Scientist: How does a nanobody grip a patch of strands and loops rich in threonine, glutamine and acidic side chains, where so much is polar? The target is an MBG domain-containing protein from Algoriphagus aestuariicola.

Target sequence: EGNLEITERAIEVTADDQTKVYGEADPALTYQITSGSLAFSDAFTGALGRDAGEDVGNYAITQGTLALSSNYDLSFVEGNLEIT

Starting nanobody: QVQLQESGGGLVQAGGSLTLSCAVSGLTFSIISMGWFRQAPGKEREFVAAILWNSGRTYYTDSVKGRFTISRDNAKNTVFLQMNSLKPEDTAVYYCAATTRPSGYSISDELAYDYWGQGTQVTVSS

Predicted starting complex, target first:
Amino acid sequence: EGNLEITERAIEVTADDQTKVYGEADPALTYQITSGSLAFSDAFTGALGRDAGEDVGNYAITQGTLALSSNYDLSFVEGNLEIT
Amino acid sequence: QVQLQESGGGLVQAGGSLTLSCAVSGLTFSIISMGWFRQAPGKEREFVAAILWNSGRTYYTDSVKGRFTISRDNAKNTVFLQMNSLKPEDTAVYYCAATTRPSGYSISDELAYDYWGQGTQVTVSS
């Protein structure tokens, strides 16, 4: 008798950097898959977030609520929002 | 009409260098990433390198790491591939690719890219 072990699928997601002018609404926050891949018809749930603030400066674009099922080992690389 | 125009291909001796470039015209949306793929005779097209447009982060297939460098000029919507220490197995038609929207595909997957050039031949002789 043998066993089949199913292990987590590795995937890396990297947020795109963004810019906006002080006082403008945030642009849409986007990301790309930079290592690994989705299986079947699986899809991300949730959305990216970012560090709070509207003053001129730099704010991390964060994973927020972006997620995949426990079948994935999801790694996230933060981006940057620059307010100018 | 979005068009990608590759240039810089040709014949080079093993150990030599070439620089490929690809300019994008006709866009109505900003580029979010560009990449290079190649197809050798009798083989499937394979990922070579990609660059995330805004951050400049770069990604390479293992066989070209340390030899190839992808770069871009944001103002000219142009991506480059500097190919050094060329080997005969690098012989292929090289295609540039671009996308202006996220997809559910990896940046190394050709399905992540909506726009493609016609290709430029690189031939490396021994």
């Amino acid at each position: 008798e043998g066993n089949l072990e199913i292990t987590e699928r590795a995937i890396e997601v990297t947020a795109d950097d963004q810019t906006k002018v002080y006082g403008e609404a945030d642009p849409a926050l986007t990301y790309q898959i930079t290592s690994g891949s989705l299986a079947f018809s699986d899809a991300f749930t949730g959305a990216l977030g970012r560090d709070a603030g509207e003053d001129v400066g730099n704010y991390a674009i964060t994973q927020g609520t972006l997620a995949l099922s426990s079948n994935y080992d999801l790694s996230f690389v933060e981006g940057n929002l620059e307010i100018t | 009409q979005v068009q990608l125009q590759e240039s810089g291909g040709g014949l080079v001796q093993a150990g030599g260098s070439l620089t490929l470039s690809c300019a994008v015209s006709g866009l109505t949306f900003s580029i979010i990433s560009m990449g290079w793929f190649r197809q050798a005779p009798g083989k499937e097209r394979e990922f070579v390198a990609a660059i995330l447009w805004n951050s400049g982060r770069t990604y390479y297939t293992d066989s070209v790491k340390g030899r190839f460098t992808i770069s871009r000029d944001n103002a000219k919507n142009t991506v480059f591939l500097q190919m050094n220490s060329l080997k005969p197995e690098d012989t292929a038609v090289y295609y540039c690719a671009a996308t202006t929207r996220p997809s559910g595909y990896s940046i190394s997957d050709e399905l992540a890219y909506d726009y493609w050039g016609q290709g430029t031949q690189v031939t490396v002789s021994s």

Colleague: Every structure here, and every gain, loss or tie, is a computational estimate, not a measurement. Numbering is sequential along each chain, with no antibody scheme. Each round is compared with the baseline, the best design so far.

Scientist: Take S33G in CDR1, S55N in CDR2 and P102S in CDR3. The binder's S33 hydrogen-bonds to target Q32, S55 rests against target D17, and P102 against target T30. Will the target be bound less tightly?

Colleague: Yes, far less tightly, the predictions say. No reliable pose emerges. Glycine gives up the hydroxyl that can bond to Q32, and losing proline may loosen CDR3, but the swaps can't be judged separately.

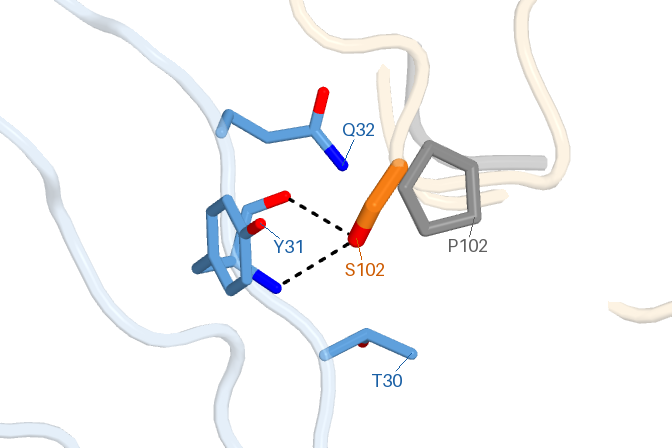
P102S near target T30, Y31 and Q32, with the old side chain gray, the new one orange and target residues blue. The close-ups each come from a single predicted structure, whose polar contacts are dashed; the description keeps to bonds found in a majority of the models.

Scientist: Next come N54L, S55R and Y59W, all in CDR2. N54 lies against target D17 and hydrogen-bonds to its backbone, while Y59 leans on target T34. Should these go into an affinity-maturation round?

Colleague: No, they seem to undermine predicted binding severely. The complex can't be placed with confidence. Leucine's side chain can't make asparagine's hydrogen bond, and the larger arginine and tryptophan may crowd the interface.

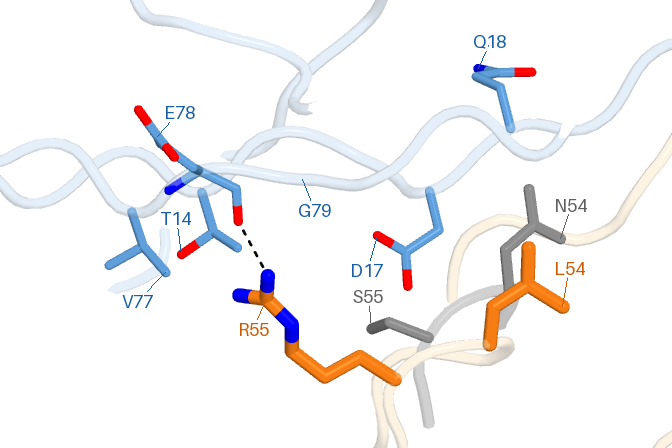
S55R and N54L near target T14, D17, Q18, V77 and E78.

Scientist: Suppose we introduce L52I and S55R in CDR2, with S106T in CDR3. L52 nestles against target T14, Q32 and T34, and S106 against target I33. Should we expect the binder to improve?

Colleague: No, expect a steep decline, again without a dependable pose. Isoleucine and threonine both branch next to the backbone, which could spoil a close fit. Arginine near target D17 sounds attractive electrostatically, but it rescues neither combination.

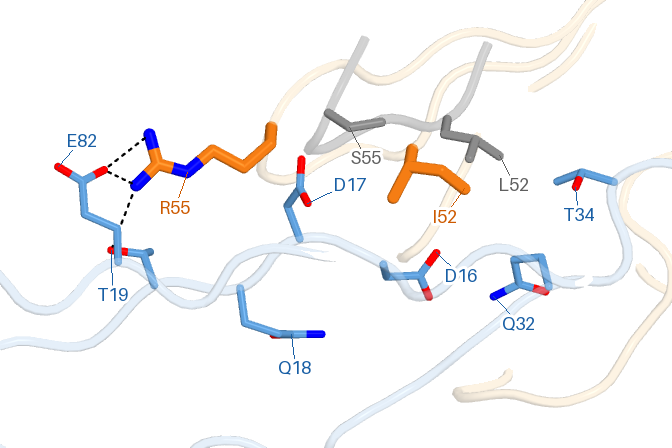
S55R and L52I near target D16, D17, Q18, Q32 and T34.

Scientist: Now N54L with S55L, replacing both CDR2 residues that meet target D17. Does that compromise binding relative to the baseline?

Colleague: Yes, heavily, in the prediction, and the binder's position is uncertain. Two greasy side chains probably make poor partners for an aspartate, whose charge needs water or polar neighbors. The starting design remains the baseline.

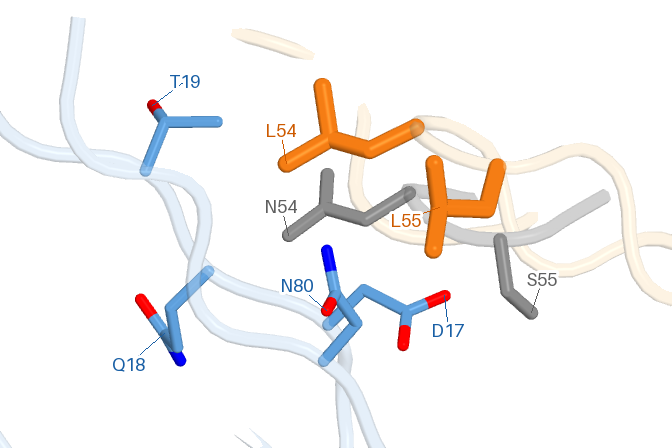
N54L and S55L near target D17, Q18, T19 and N80.

Scientist: In CDR3, consider T99A and P102E. T99 has no lasting contact with the target, and P102 touches target T30. Will the target be held less tightly?

Colleague: No, more tightly, by the computed result, so both swaps enter the baseline. A99 still makes no regular contact. E102 keeps T30, reaches target Y31 and hydrogen-bonds to its backbone. The longer reach is a plausible explanation, though an indirect contribution from A99 can't be excluded.

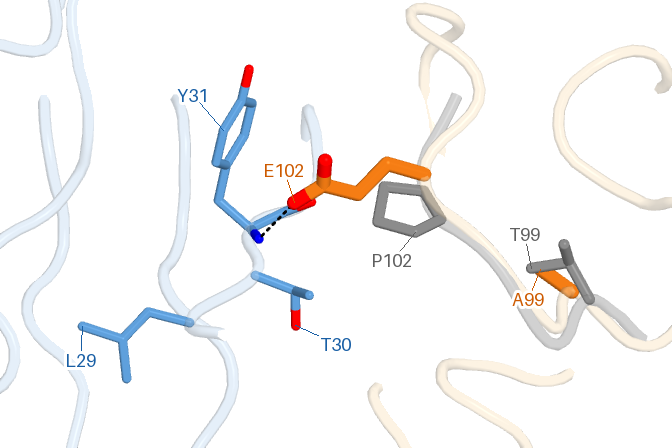
P102E and T99A, with target L29, T30 and Y31.

Scientist: What about I32H, S55H and G104V, one in each CDR? The binder's I32 lies against target Q32 and hydrogen-bonds to it through its own backbone. S55 touches target D17, and G104 just grazes target I33 and L38. Should these go into affinity maturation?

Colleague: No, modelled binding drops sharply. H32 keeps the backbone bond and meets target T30. H55 touches target T14 and D17 and bonds to the backbone of E78, while V104 meets target L38. The binder's R57 gains a salt bridge to target E12 and contact with V77, but its L52 loses target Q32. Perhaps the added bulk shifts the binder off its best fit; new contacts alone don't make a better design.

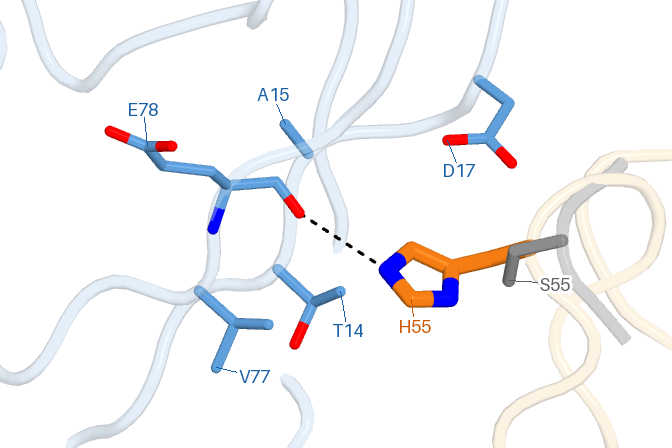
S55H near target T14, A15, D17, V77 and E78.

Scientist: Back in CDR2, L52 sits against target T14, Q32 and T34, and Y59 also touches T34. With L52Y and Y59H, should we expect improvement?

Colleague: No, a large decline is expected, and no convincing pose appears. Tyrosine may be too big for leucine's place, and histidine offers T34 a smaller, more polar ring. Either could be responsible.

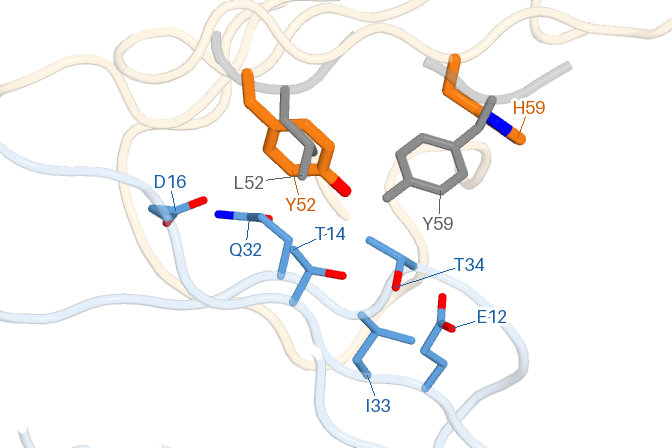
L52Y and Y59H near target E12, T14, Q32, I33 and T34.

Scientist: Then there are I32H, S33R and E102P. The binder's I32 and S33 both hydrogen-bond to target Q32, and E102 engages target T30 and Y31. Does this set compromise binding?

Colleague: Yes, the predicted loss is large, with no trustworthy pose. Arginine may not fit where a little serine meets Q32, and proline probably gives up the reach to Y31. We can't apportion the damage.

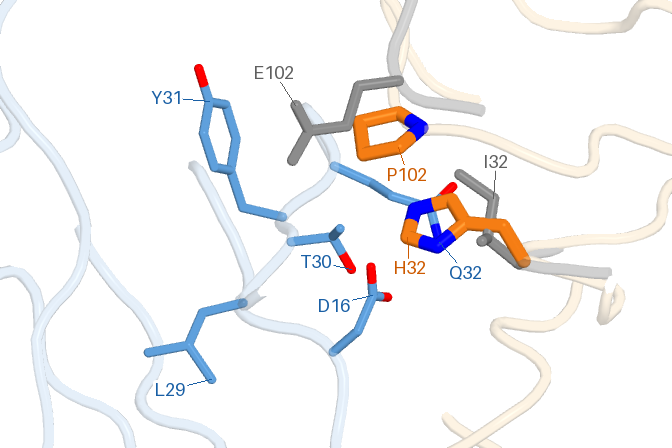
I32H and E102P, with the variant laid onto the earlier design's pose, near target D16, T30, Y31 and Q32.

Scientist: Take E102M alone. That CDR3 glutamate lies along target T30 and Y31 and bonds to the backbone of Y31. Will the target be bound less tightly afterward?

Colleague: No, it is predicted to be bound more tightly, and M102 joins the baseline. Methionine keeps contact with both residues without the hydrogen bond, so that bond is dispensable. A long, flexible side chain likely covers this patch well, and a neutral one avoids bringing negative charge to an acidic target.

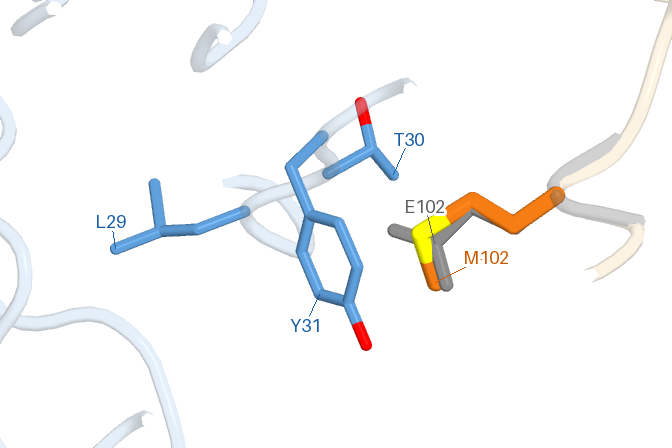
E102M near target L29, T30 and Y31.

Scientist: R57 in CDR2 only brushes target T14, V77 and E78. Should R57I go into affinity maturation?

Colleague: No, it seems to weaken computed binding greatly. Isoleucine retains just a faint touch on T14. Such light contacts hardly explain the drop, but arginine's positive charge may matter near target E12 and E78 even without a steady salt bridge.

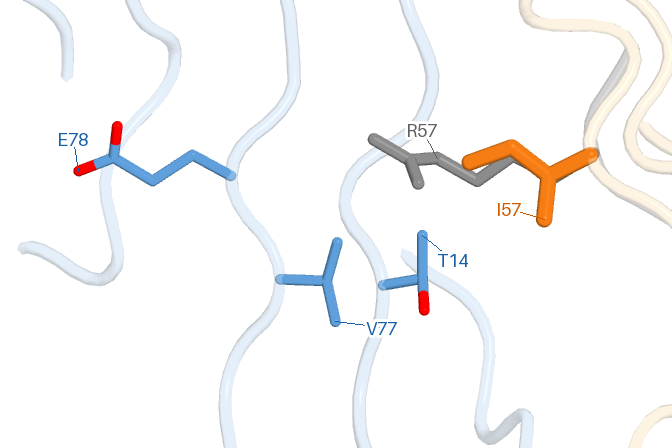
R57I near target T14, V77 and E78.

Scientist: Now I32L in CDR1, with R101A and Y105F in CDR3. The binder's I32 has its side-chain contact and backbone bond with target Q32, R101 has no consistent partner, and Y105 skims target I33. Should we expect the binder to improve?

Colleague: Yes, improvement is expected, and all three are carried forward. L32 keeps the backbone bond but no longer presses against Q32, A101 stays clear of the target, and F105 still skims I33. The contacts don't explain the gain. Loop shape might, but no single swap can take the credit.

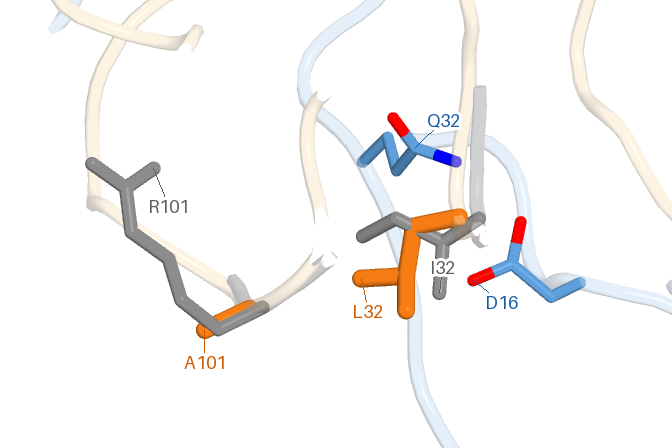
I32L and R101A, with target D16 and Q32.

Scientist: M102 covers target T30 and Y31. Does M102P, restoring the original CDR3 residue, compromise binding relative to the baseline?

Colleague: Yes, it is predicted to bind less well. Proline makes no sustained target contact here. This isolates position 102 and supports the inference that reach matters: glutamate and methionine both extend to Y31, whereas proline's compact ring doesn't.

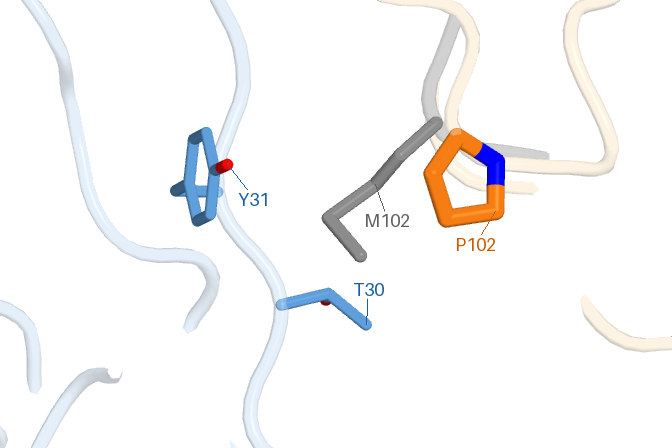
M102P near target T30 and Y31.

Scientist: Y59 in CDR2 rests on target T34. Will the target be bound less tightly after Y59D?

Colleague: Yes, much less tightly in the model. Aspartate scarcely reaches T34, and the binder's S55 loses target D17. R57 gains a salt bridge to target E12 and a hydrogen bond to T14, but these don't compensate. The likely costs are losing the broad ring and adding negative charge near an acidic surface.

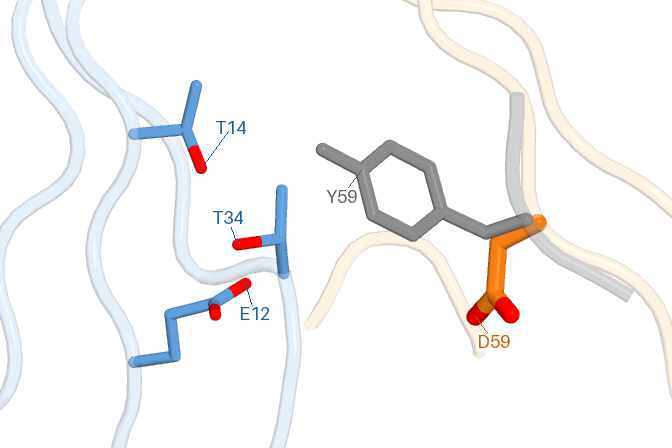
Y59D near target E12, T14 and T34.

Scientist: Consider R57V, at the CDR2 arginine that lightly touches target T14, V77 and E78. Does it belong in affinity maturation?

Colleague: No, it seems to reduce predicted binding, though less drastically than isoleucine does in its round. Valine has no stable contact, and the binder's S55 comes away from target D17. Both replacements remove length and charge, which suggests that one or both matter. Why valine costs less is unclear.

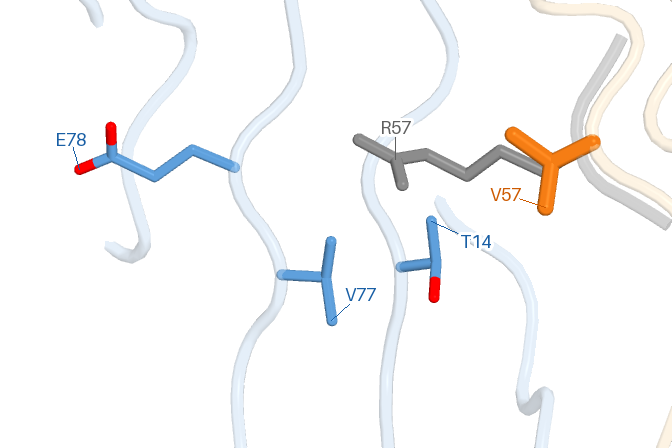
R57V near target T14, V77 and E78.

Scientist: The binder's L32 in CDR1 bonds to target Q32 through its backbone. If we introduce L32Y, should we expect improvement?

Colleague: No, expect a large decline. The backbone bond survives and tyrosine picks up target T30, but the binder's S55 loses target D17. Histidine here also reaches T30 in a poorly faring combination, so a ring may nudge the binder out of alignment.

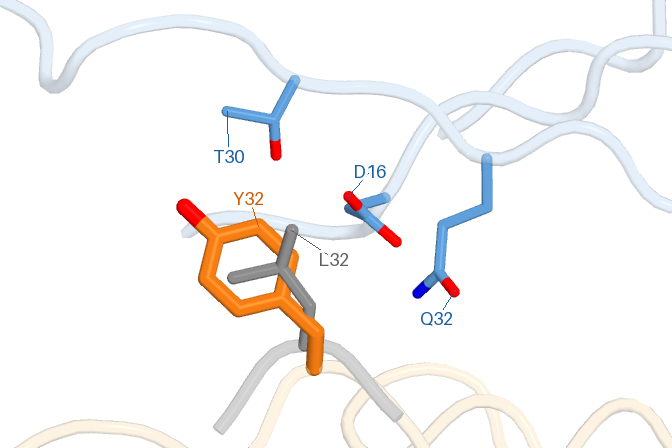
L32Y near target D16, T30 and Q32.

Scientist: L52 in CDR2 spans target T14, Q32 and T34. Does L52A compromise binding?

Colleague: Yes, severely, according to the prediction, and no credible pose remains. Alanine probably leaves a gap between those residues. Isoleucine and tyrosine also fare badly, although alongside other swaps, which is consistent with a need for leucine's shape as well as its size.

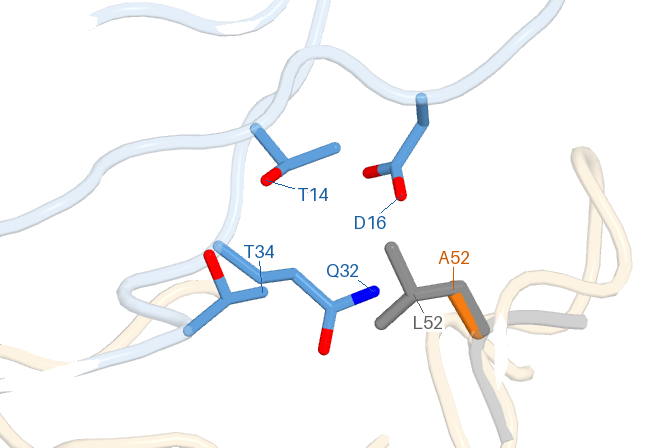
L52A, with the variant laid onto the earlier design's pose, near target T14, D16, Q32 and T34.

Scientist: Which design comes out best overall?

Colleague: The baseline carrying I32L, T99A, R101A, P102M and Y105F. It is predicted to bind far better than the start, with a confidently modelled interface.

Final sequence: QVQLQESGGGLVQAGGSLTLSCAVSGLTFSILSMGWFRQAPGKEREFVAAILWNSGRTYYTDSVKGRFTISRDNAKNTVFLQMNSLKPEDTAVYYCAAATAMSGFSISDELAYDYWGQGTQVTVSS

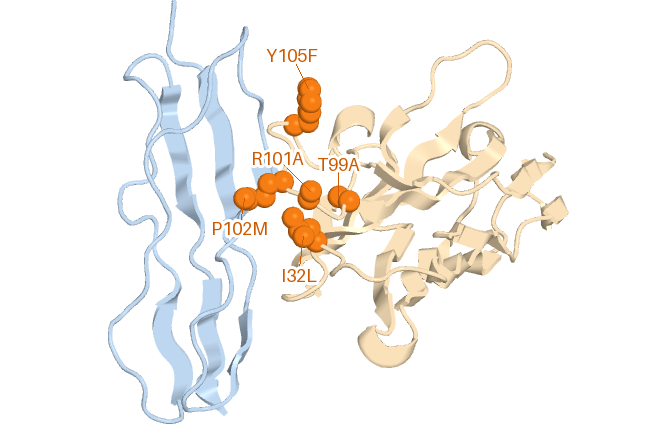
The whole final complex, with the target pale blue, the binder pale orange and side chains that differ from the start as orange spheres.

Scientist: So what does this target want from a binder?

Colleague: The predictions favor a close fit along the target's T30 to T34 stretch. On the binder, that means a long, neutral methionine at 102 over target T30 and Y31, leucine at 52 against target T14, Q32 and T34, and tyrosine at 59 on T34. Binder position 32 suits an aliphatic side chain, with its backbone bonding to target Q32. The binder's I107, never varied, touches target Q32 and T34 and pairs backbone to backbone with target I33.

They also favor keeping the binder's small polar residues, S33 at target Q32 and N54 and S55 at target D17, though these change only in combinations. R57 is worth retaining despite its light contact. What they disfavor is a ring at binder position 32, a greasy pair at 54 and 55, alanine at 52, short hydrophobic residues at 57, aspartate at 59 and proline at 102.